The target was molybdenum cofactor biosynthesis protein MoaE from Staphylococcaceae.

Target sequence: MGTYEIIDQPIDVQKYDQLLMTKHGAKVIFTGHVREWTFGHQTSYLEYEAYIDMATKQLEMIGEEVQQKFKGVDVSIVHRIGRLDLTDIAVLIITVSPHRKDCYNANEYVIERIKEVVTIWKKEVYADGEHWVLGQNQYRGEEE

Starting minibinder sequence: KTLEQLWAERRALSLRLMRLHVKKHRAGTGEEGARKRARYSAKIADVMAALDDVFDQIMEAKQ

Predicted complex (target, then binder):
């Protein structure tokens, strides 16, 4: 049984690393971290915001999609909101599976779906300014 | 509506929601700031309701 959470505290990977059962032969843990350089901008920190109830439902929906597309895969998804400093974990995705190929594929599916569908946005604070981004939206010049 | 159309509506509403939050963050101080924050909060609630409705339709269409 997977967990789907939006939290405002540092992500404790071990707390969520509880999916593996005797039928599983593979586990993939993906952590997305805040990094310093994005498209030539030097990030000082990020601030994530979300429509929390909707974002949680969207994570649950992604978990359901994984179970439908990748038989035998179980998944947990955790996204942090609030202020994140460089190297902090923004997102945790754990997949477990009988076989490694589906375990990797399901994990990649989840991160791509989060970028597409989850109602979360961030402020990227740079040394010389700031910019608001919807999820992983790349059209920053289309803001008002 | 198709599932593709519903996902496009969700993305547009999510972008609008983010932009309203940004405006609310920038509303300033005093009575004028308070009036702006109240106006943006009302619009945010409308967009959140629209998002709930679109998401319900998405979940229904997936079944």
């Amino acid at each position: 049984m997977g967990t789907y959470e939006i939290i405002d505290q540092p992500i404790d990977v071990q707390k969520y690393d509880q999916l593996l059962m005797t039928k599983h032969g593979a586990k993939v843990i993906f952590t997305g971290h805040v990094r310093e350089w994005t498209f030539g901008h030097q990030t000082s920190y990020l601030e994530y915001e979300a429509y929390i109830d909707m974002a949680t439902k969207q994570l649950e929906m992604i978990g359901e999609e994984v179970q439908q597309k990748f038989k035998g895969v179980d998944v947990s998804i955790v996204h942090r909101i609030g202020r994140l400093d460089l190297t902090d974990i923004a997102v945790l995705i754990i997949t477990v599976s009988p076989h490694r190929k589906d375990c990797y594929n399901a994990n990649e599916y989840v991160i791509e779906r989060i970028k597409e569908v989850v109602t979360i946005w961030k402020k990227e604070v740079y040394a010389d300014g700031e910019h608001w981004v919807l999820g992983q939206n790349q059209y920053r010049g289309e803001e008002e | 509506k198709t599932l593709e159309q519903l996902w496009a509506e969700r993305r547009a509403l999510s972008l609008r929601l983010m932009r309203l939050h940004v405006k609310k963050h920038r509303a300033g101080t005093g009575e004028e700031g308070a009036r702006k924050r109240a106006r943006y909060s009302a619009k945010i609630a409308d967009v959140m309701a629209a998002l709930d409705d679109v998401f319900d339709q998405i979940m229904e269409a997936k079944q």

All structures, and all judgments of whether a mutation strengthened, weakened or preserved binding, came from computation rather than measurement.

The first design, carrying L17Y, K23S and D52Y, was predicted to bind far less avidly than the starting sequence, the initial reference. In the binder's first helix, L17 had packed against target Y51 and W121, while K23 had no steady partner. In the second helix, D52 had hydrogen-bonded to target Y51. The variant could not be placed reliably on the target. Two new tyrosines may have crowded target Y51, but no single mutation could be blamed.

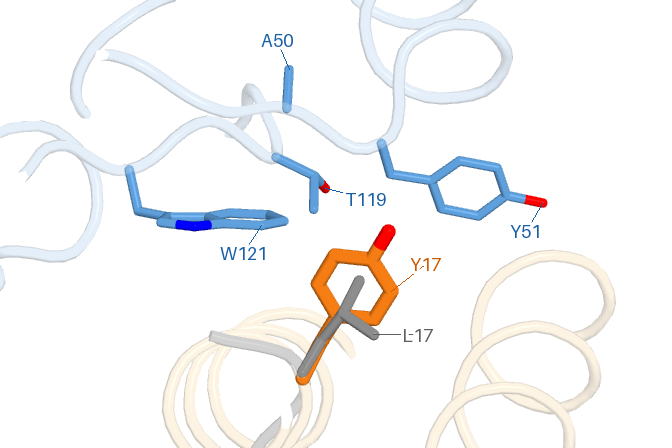
L17Y, laid onto the earlier design's pose near target A50, Y51, T119 and W121, with the old side chain gray, the new one orange and target residues blue. Each close-up shows one of several predicted models, with close polar atoms joined by dashes; the text goes by what most predictions agree on, which may be fewer bonds.

The M48E design was expected to gain affinity for the target. Glutamate packed against target Y51 from the second helix, as methionine had, and binder D52 now packed against that tyrosine too. A flexible side chain with a polar tip may have suited the edge of this aromatic patch. M48E was carried forward into the reference.

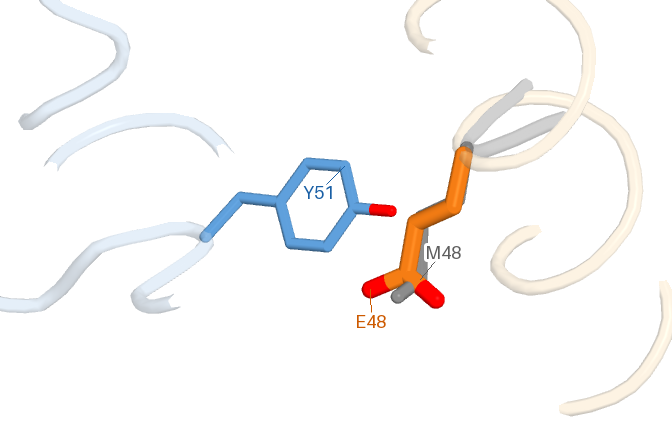
M48E beside target Y51.

Predicted affinity after L15I was essentially unchanged. Both isomers packed against target L134 from the first helix, suggesting that this hydrophobic contact tolerated either shape. The neighboring binder S14 lost its hydrogen bond to target T119 at no apparent cost. The reference kept L15.

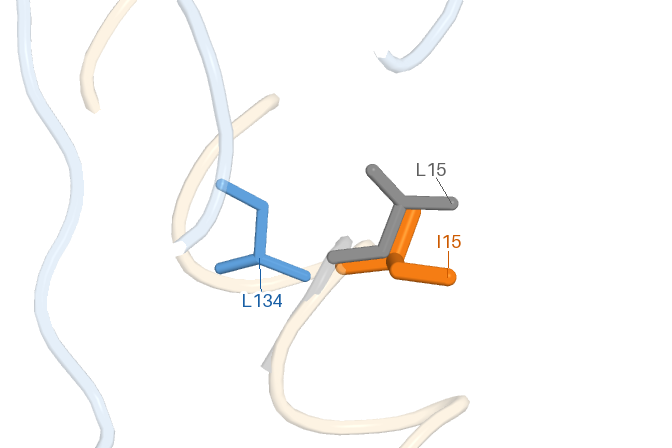
L15I beside target L134.

W7F left the binder with a tighter modelled hold on the target. Near the start of the first helix, tryptophan had packed against target M61 and V117, whereas the smaller phenylalanine had no steady partner. Binder R10 lost its hydrogen bonds to the backbone of target E116 and V117 and lay near the like-charged target R113, and the bond from S14 to target T119 disappeared. In exchange, binder L15 packed against target N137, and binder R26 formed a salt bridge with target E130. The helix may have settled differently, but these mixed changes did not clearly explain the gain. W7F joined M48E in the reference.

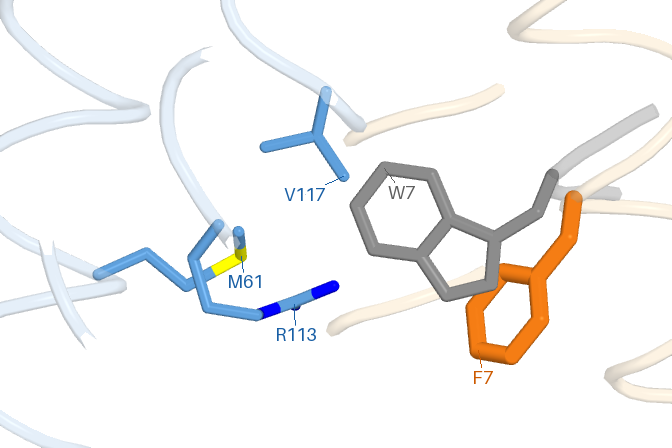
W7F with target M61, R113 and V117.

Introducing H25Y gave much looser predicted binding. Late in the first helix, histidine had hydrogen-bonded to target E49 and packed against E49 and W132. Tyrosine kept only the W132 contact. Binder L15 also lost touch with target N137, as did R19 and V22 with target Y139. In this background, the longer ring apparently gave up a polar interaction without finding a replacement. The mutation was not kept.

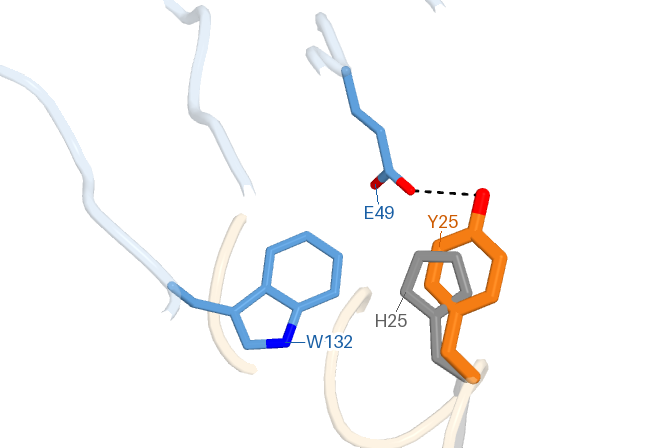
H25Y with target E49 and W132.

The H21Y design was predicted to bind far less avidly than the reference. Both rings packed against target W121, but with tyrosine present, binder M18 lost its contact with target W132, and L15 and R19 lost theirs with target N137 and Y139. The larger ring may have nudged the first helix off the target's aromatic surface. H21 was retained.

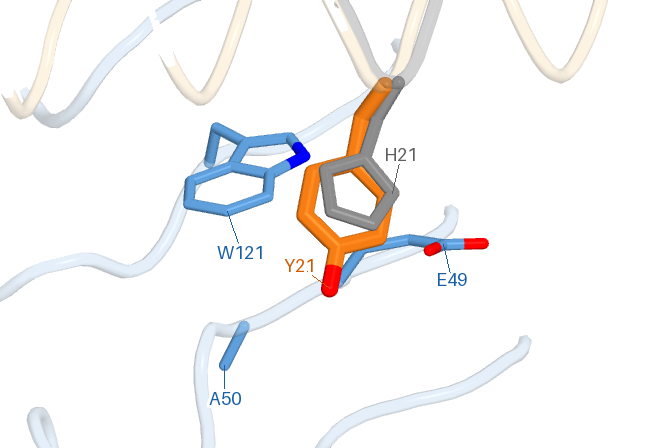
H21Y among target E49, A50 and W121.

The design with L51M in the binder's second helix was expected to keep the affinity of the reference. Leucine had packed against target Y51, and the longer methionine also reached target M54 and T119. Binder S14 gained packing against target L134, while the first helix's contacts with target N137 and Y139 were lost. The wider reach brought no net benefit, and leucine stayed.

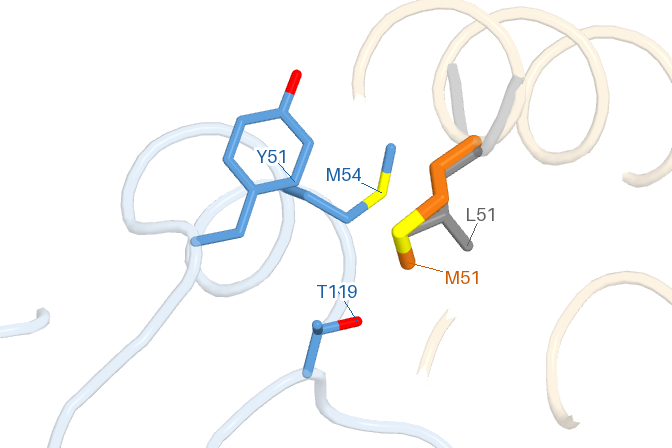
L51M with target Y51, M54 and T119.

Computed affinity after L15Q, L17K and K23M together was sharply reduced, and no dependable bound arrangement emerged. Binder L15 had packed against target L134 and N137, and L17 against target Y51 and W121, while K23 had only grazed target Y139 and E144. Putting polar and charged groups in place of the leucines probably undermined hydrophobic packing, although the individual effects could not be separated. All three were discarded.

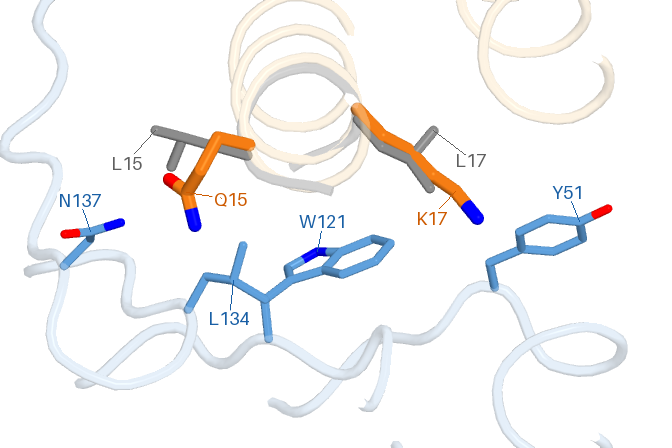
L17K and L15Q, laid onto the earlier design's pose near target Y51, W121, L134 and N137.

R19K left the modelled hold on the target about as it was. Arginine had packed against target Y139 and E144 from the first helix, whereas lysine made no persistent contact. The contacts of binder L15 with target N137 and V22 with target Y139 also lapsed, as did the salt bridge from R26 to target E130. These peripheral interactions therefore seemed to contribute little. The reference kept R19.

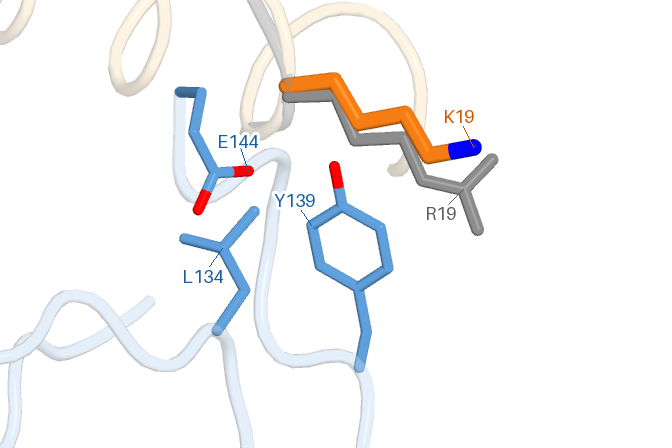
R19K with target L134, Y139 and E144.

Combining S14M, M18Q and M59A produced far looser predicted binding, with no convincing placement on the target. Binder S14 had lain lightly against target T119 and L134, M18 had nestled among target W121, W132, V133, L134 and Y139, and M59 in the second helix had packed against target M61. A polar amide at position 18 was a plausible culprit, but added bulk at 14 or lost packing at 59 could also have been responsible. None was carried forward.

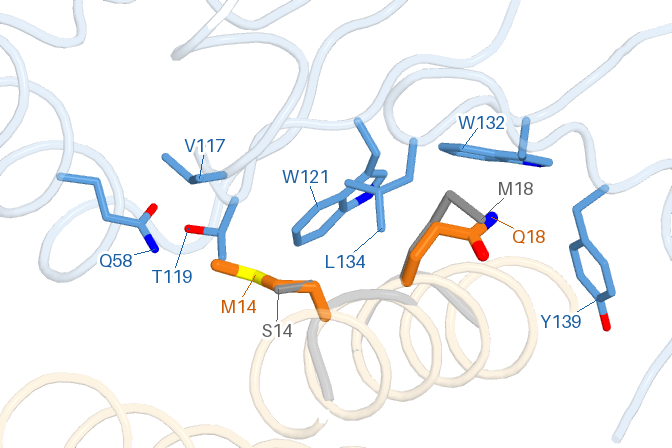
M18Q and S14M, laid onto the earlier design's pose near target Q58, V117, T119, W121, W132, L134 and Y139.

The E48W design was predicted to bind far less avidly than the reference. Glutamate had packed against target Y51, but with tryptophan the complex could not be modelled with confidence. Since methionine and glutamate had both fitted here, the site probably accepted a slender, flexible chain more readily than a broad, rigid ring. E48 remained.

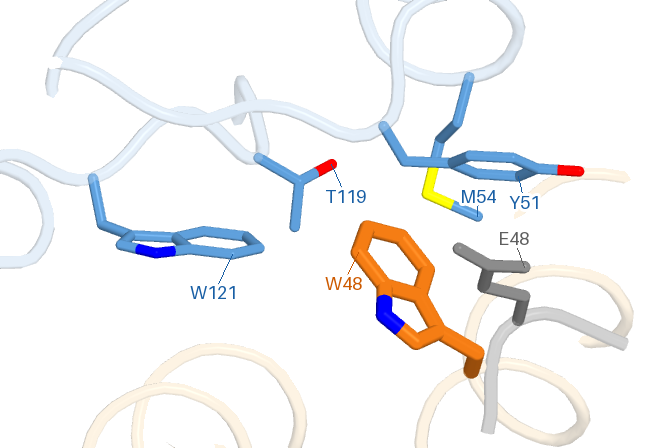
E48W with target Y51, M54, T119 and W121.

The R11K design was expected to match the reference in affinity. From the first helix, arginine had only brushed target E116, L134, Q136 and N137, and lysine had no steady partner. Exchanging one positive side chain for another at such a loosely engaged position apparently mattered little. R11 stayed.

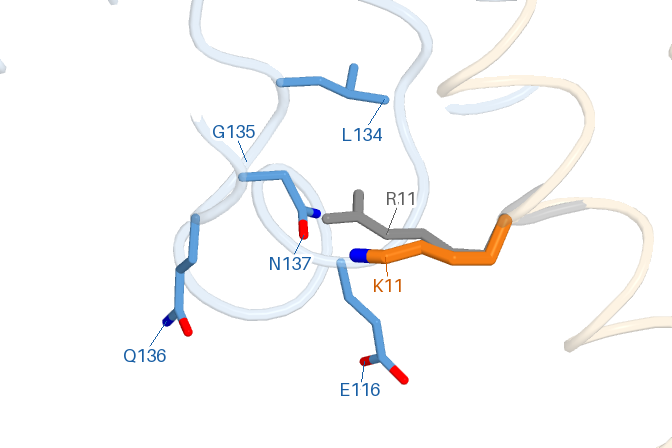
R11K near target E116, L134, G135, Q136 and N137.

Predicted affinity after F55L was greatly reduced. Phenylalanine in the second helix had rested against M54, K57, Q58 and M61 along a target helix, and the leucine variant found no reliable binding position. Although also hydrophobic, leucine probably lacked the breadth to cover both methionines and the nonpolar stems of the lysine and glutamine. F55 was retained.

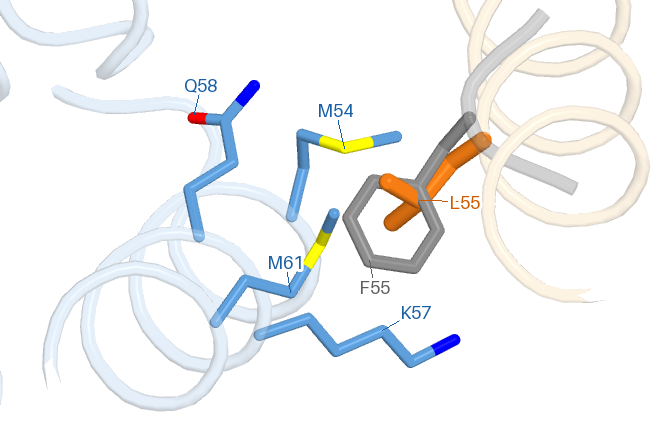
F55L with target M54, K57, Q58 and M61.

H25L left the computed hold on the target much looser. Leucine still packed against target W132 but lost histidine's hydrogen bond and packing with target E49, and binder L15 parted from target N137. As with H25Y, packing against W132 without a polar partner seemed insufficient. The reference was unchanged.

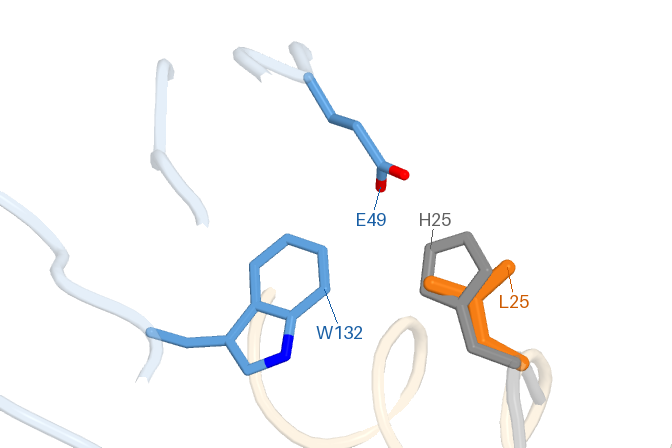
H25L with target E49 and W132.

With V22L, the prediction was again for much weaker binding. Valine in the first helix had packed against target W132 and Y139, whereas leucine touched only W132. Binder M18 also lost target W132 and V133, and L15 lost target N137. The longer side chain may have propped the helix away from the target strand, unseating M18 one turn earlier. V22 was kept.

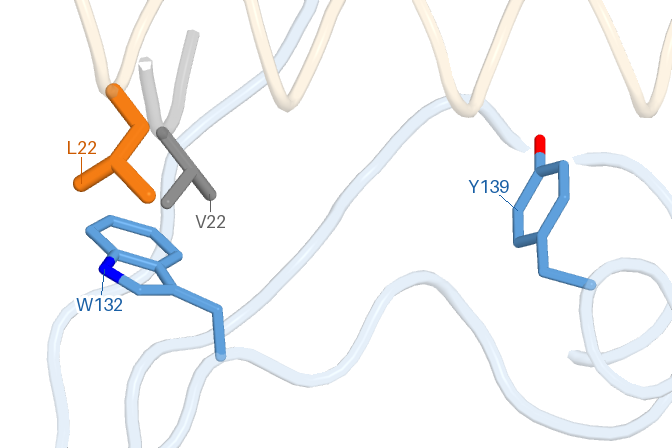
V22L with target W132 and Y139.

The design combining R10N, K23R and H25Y was predicted to bind more avidly than the reference. Binder R10 had packed against target V117 while lying near the positive target R113. The neutral N10 instead hydrogen-bonded to target Q58 and the backbone of V117. K23 had grazed target Y139 and E144, and R23 had no steady partner. Y25 gave up histidine's contacts with target E49 and W132 but hydrogen-bonded to target K123. Elsewhere, binder F7 now packed against target M61 and V117, and S14 regained its bond to target T119.

Relief of charge repulsion and the new hydrogen bonds offered a plausible explanation, but no mutation could be credited alone. H25Y had been strongly unfavorable by itself, so its effect evidently depended on its companions or was outweighed by them. All three were carried forward.

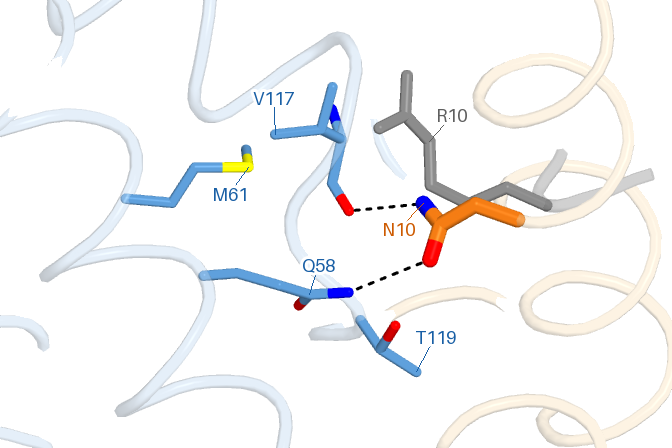
R10N with target Q58, M61, V117 and T119.

This last design was the best overall. With W7F, R10N, K23R, H25Y and M48E, it had a confidently modelled interface and was predicted to bind far better than the starting binder.

Final sequence: KTLEQLFAENRALSLRLMRLHVRKYRAGTGEEGARKRARYSAKIADVEAALDDVFDQIMEAKQ

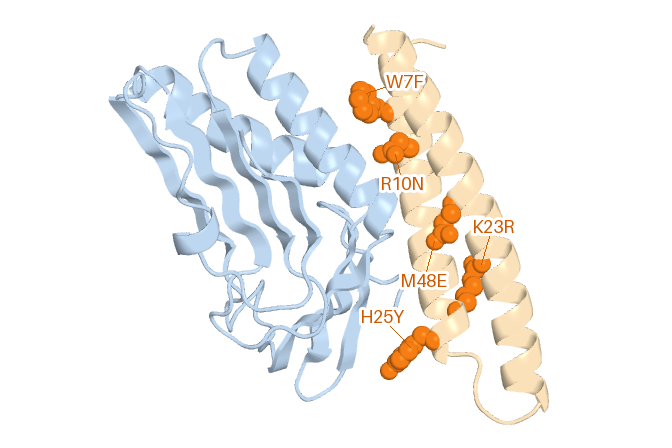
The final complex, with the target pale blue, the binder pale orange and side chains that differ from the start shown as orange spheres.

For this target, the predictions favored a hydrophobic face of closely matched size with polar contacts around it. On the binder's first helix, L17, M18, H21 and V22 covered target Y51, W121 and W132, with a compact ring preferred at 21 and a small nonpolar side chain at 22. Leucine or isoleucine at 15 served against target L134, and phenylalanine was preferred to tryptophan at 7, beside target M61 and V117. On the second helix, the broad ring of F55 lay against the target helix, supported by M59 and a salt bridge from K62 to target E65. Target Y51 was best met by glutamate at 48, leucine or methionine at 51, and the hydrogen-bonding D52.

Among polar positions, the predictions favored a hydrogen-bonding side chain at 25: histidine facing target E49, or tyrosine reaching target K123 in the company of N10 and R23. That combination also put a neutral amide near target R113 and restored the bond from S14 to target T119. Positions 11 and 19 accepted arginine or lysine. The predictions argued against extra bulk at 21, 22 and 48, leucine at 25 or 55, H25Y on its own and, less certainly because they were tested only in combinations, polar replacements at 15, 17 and 18.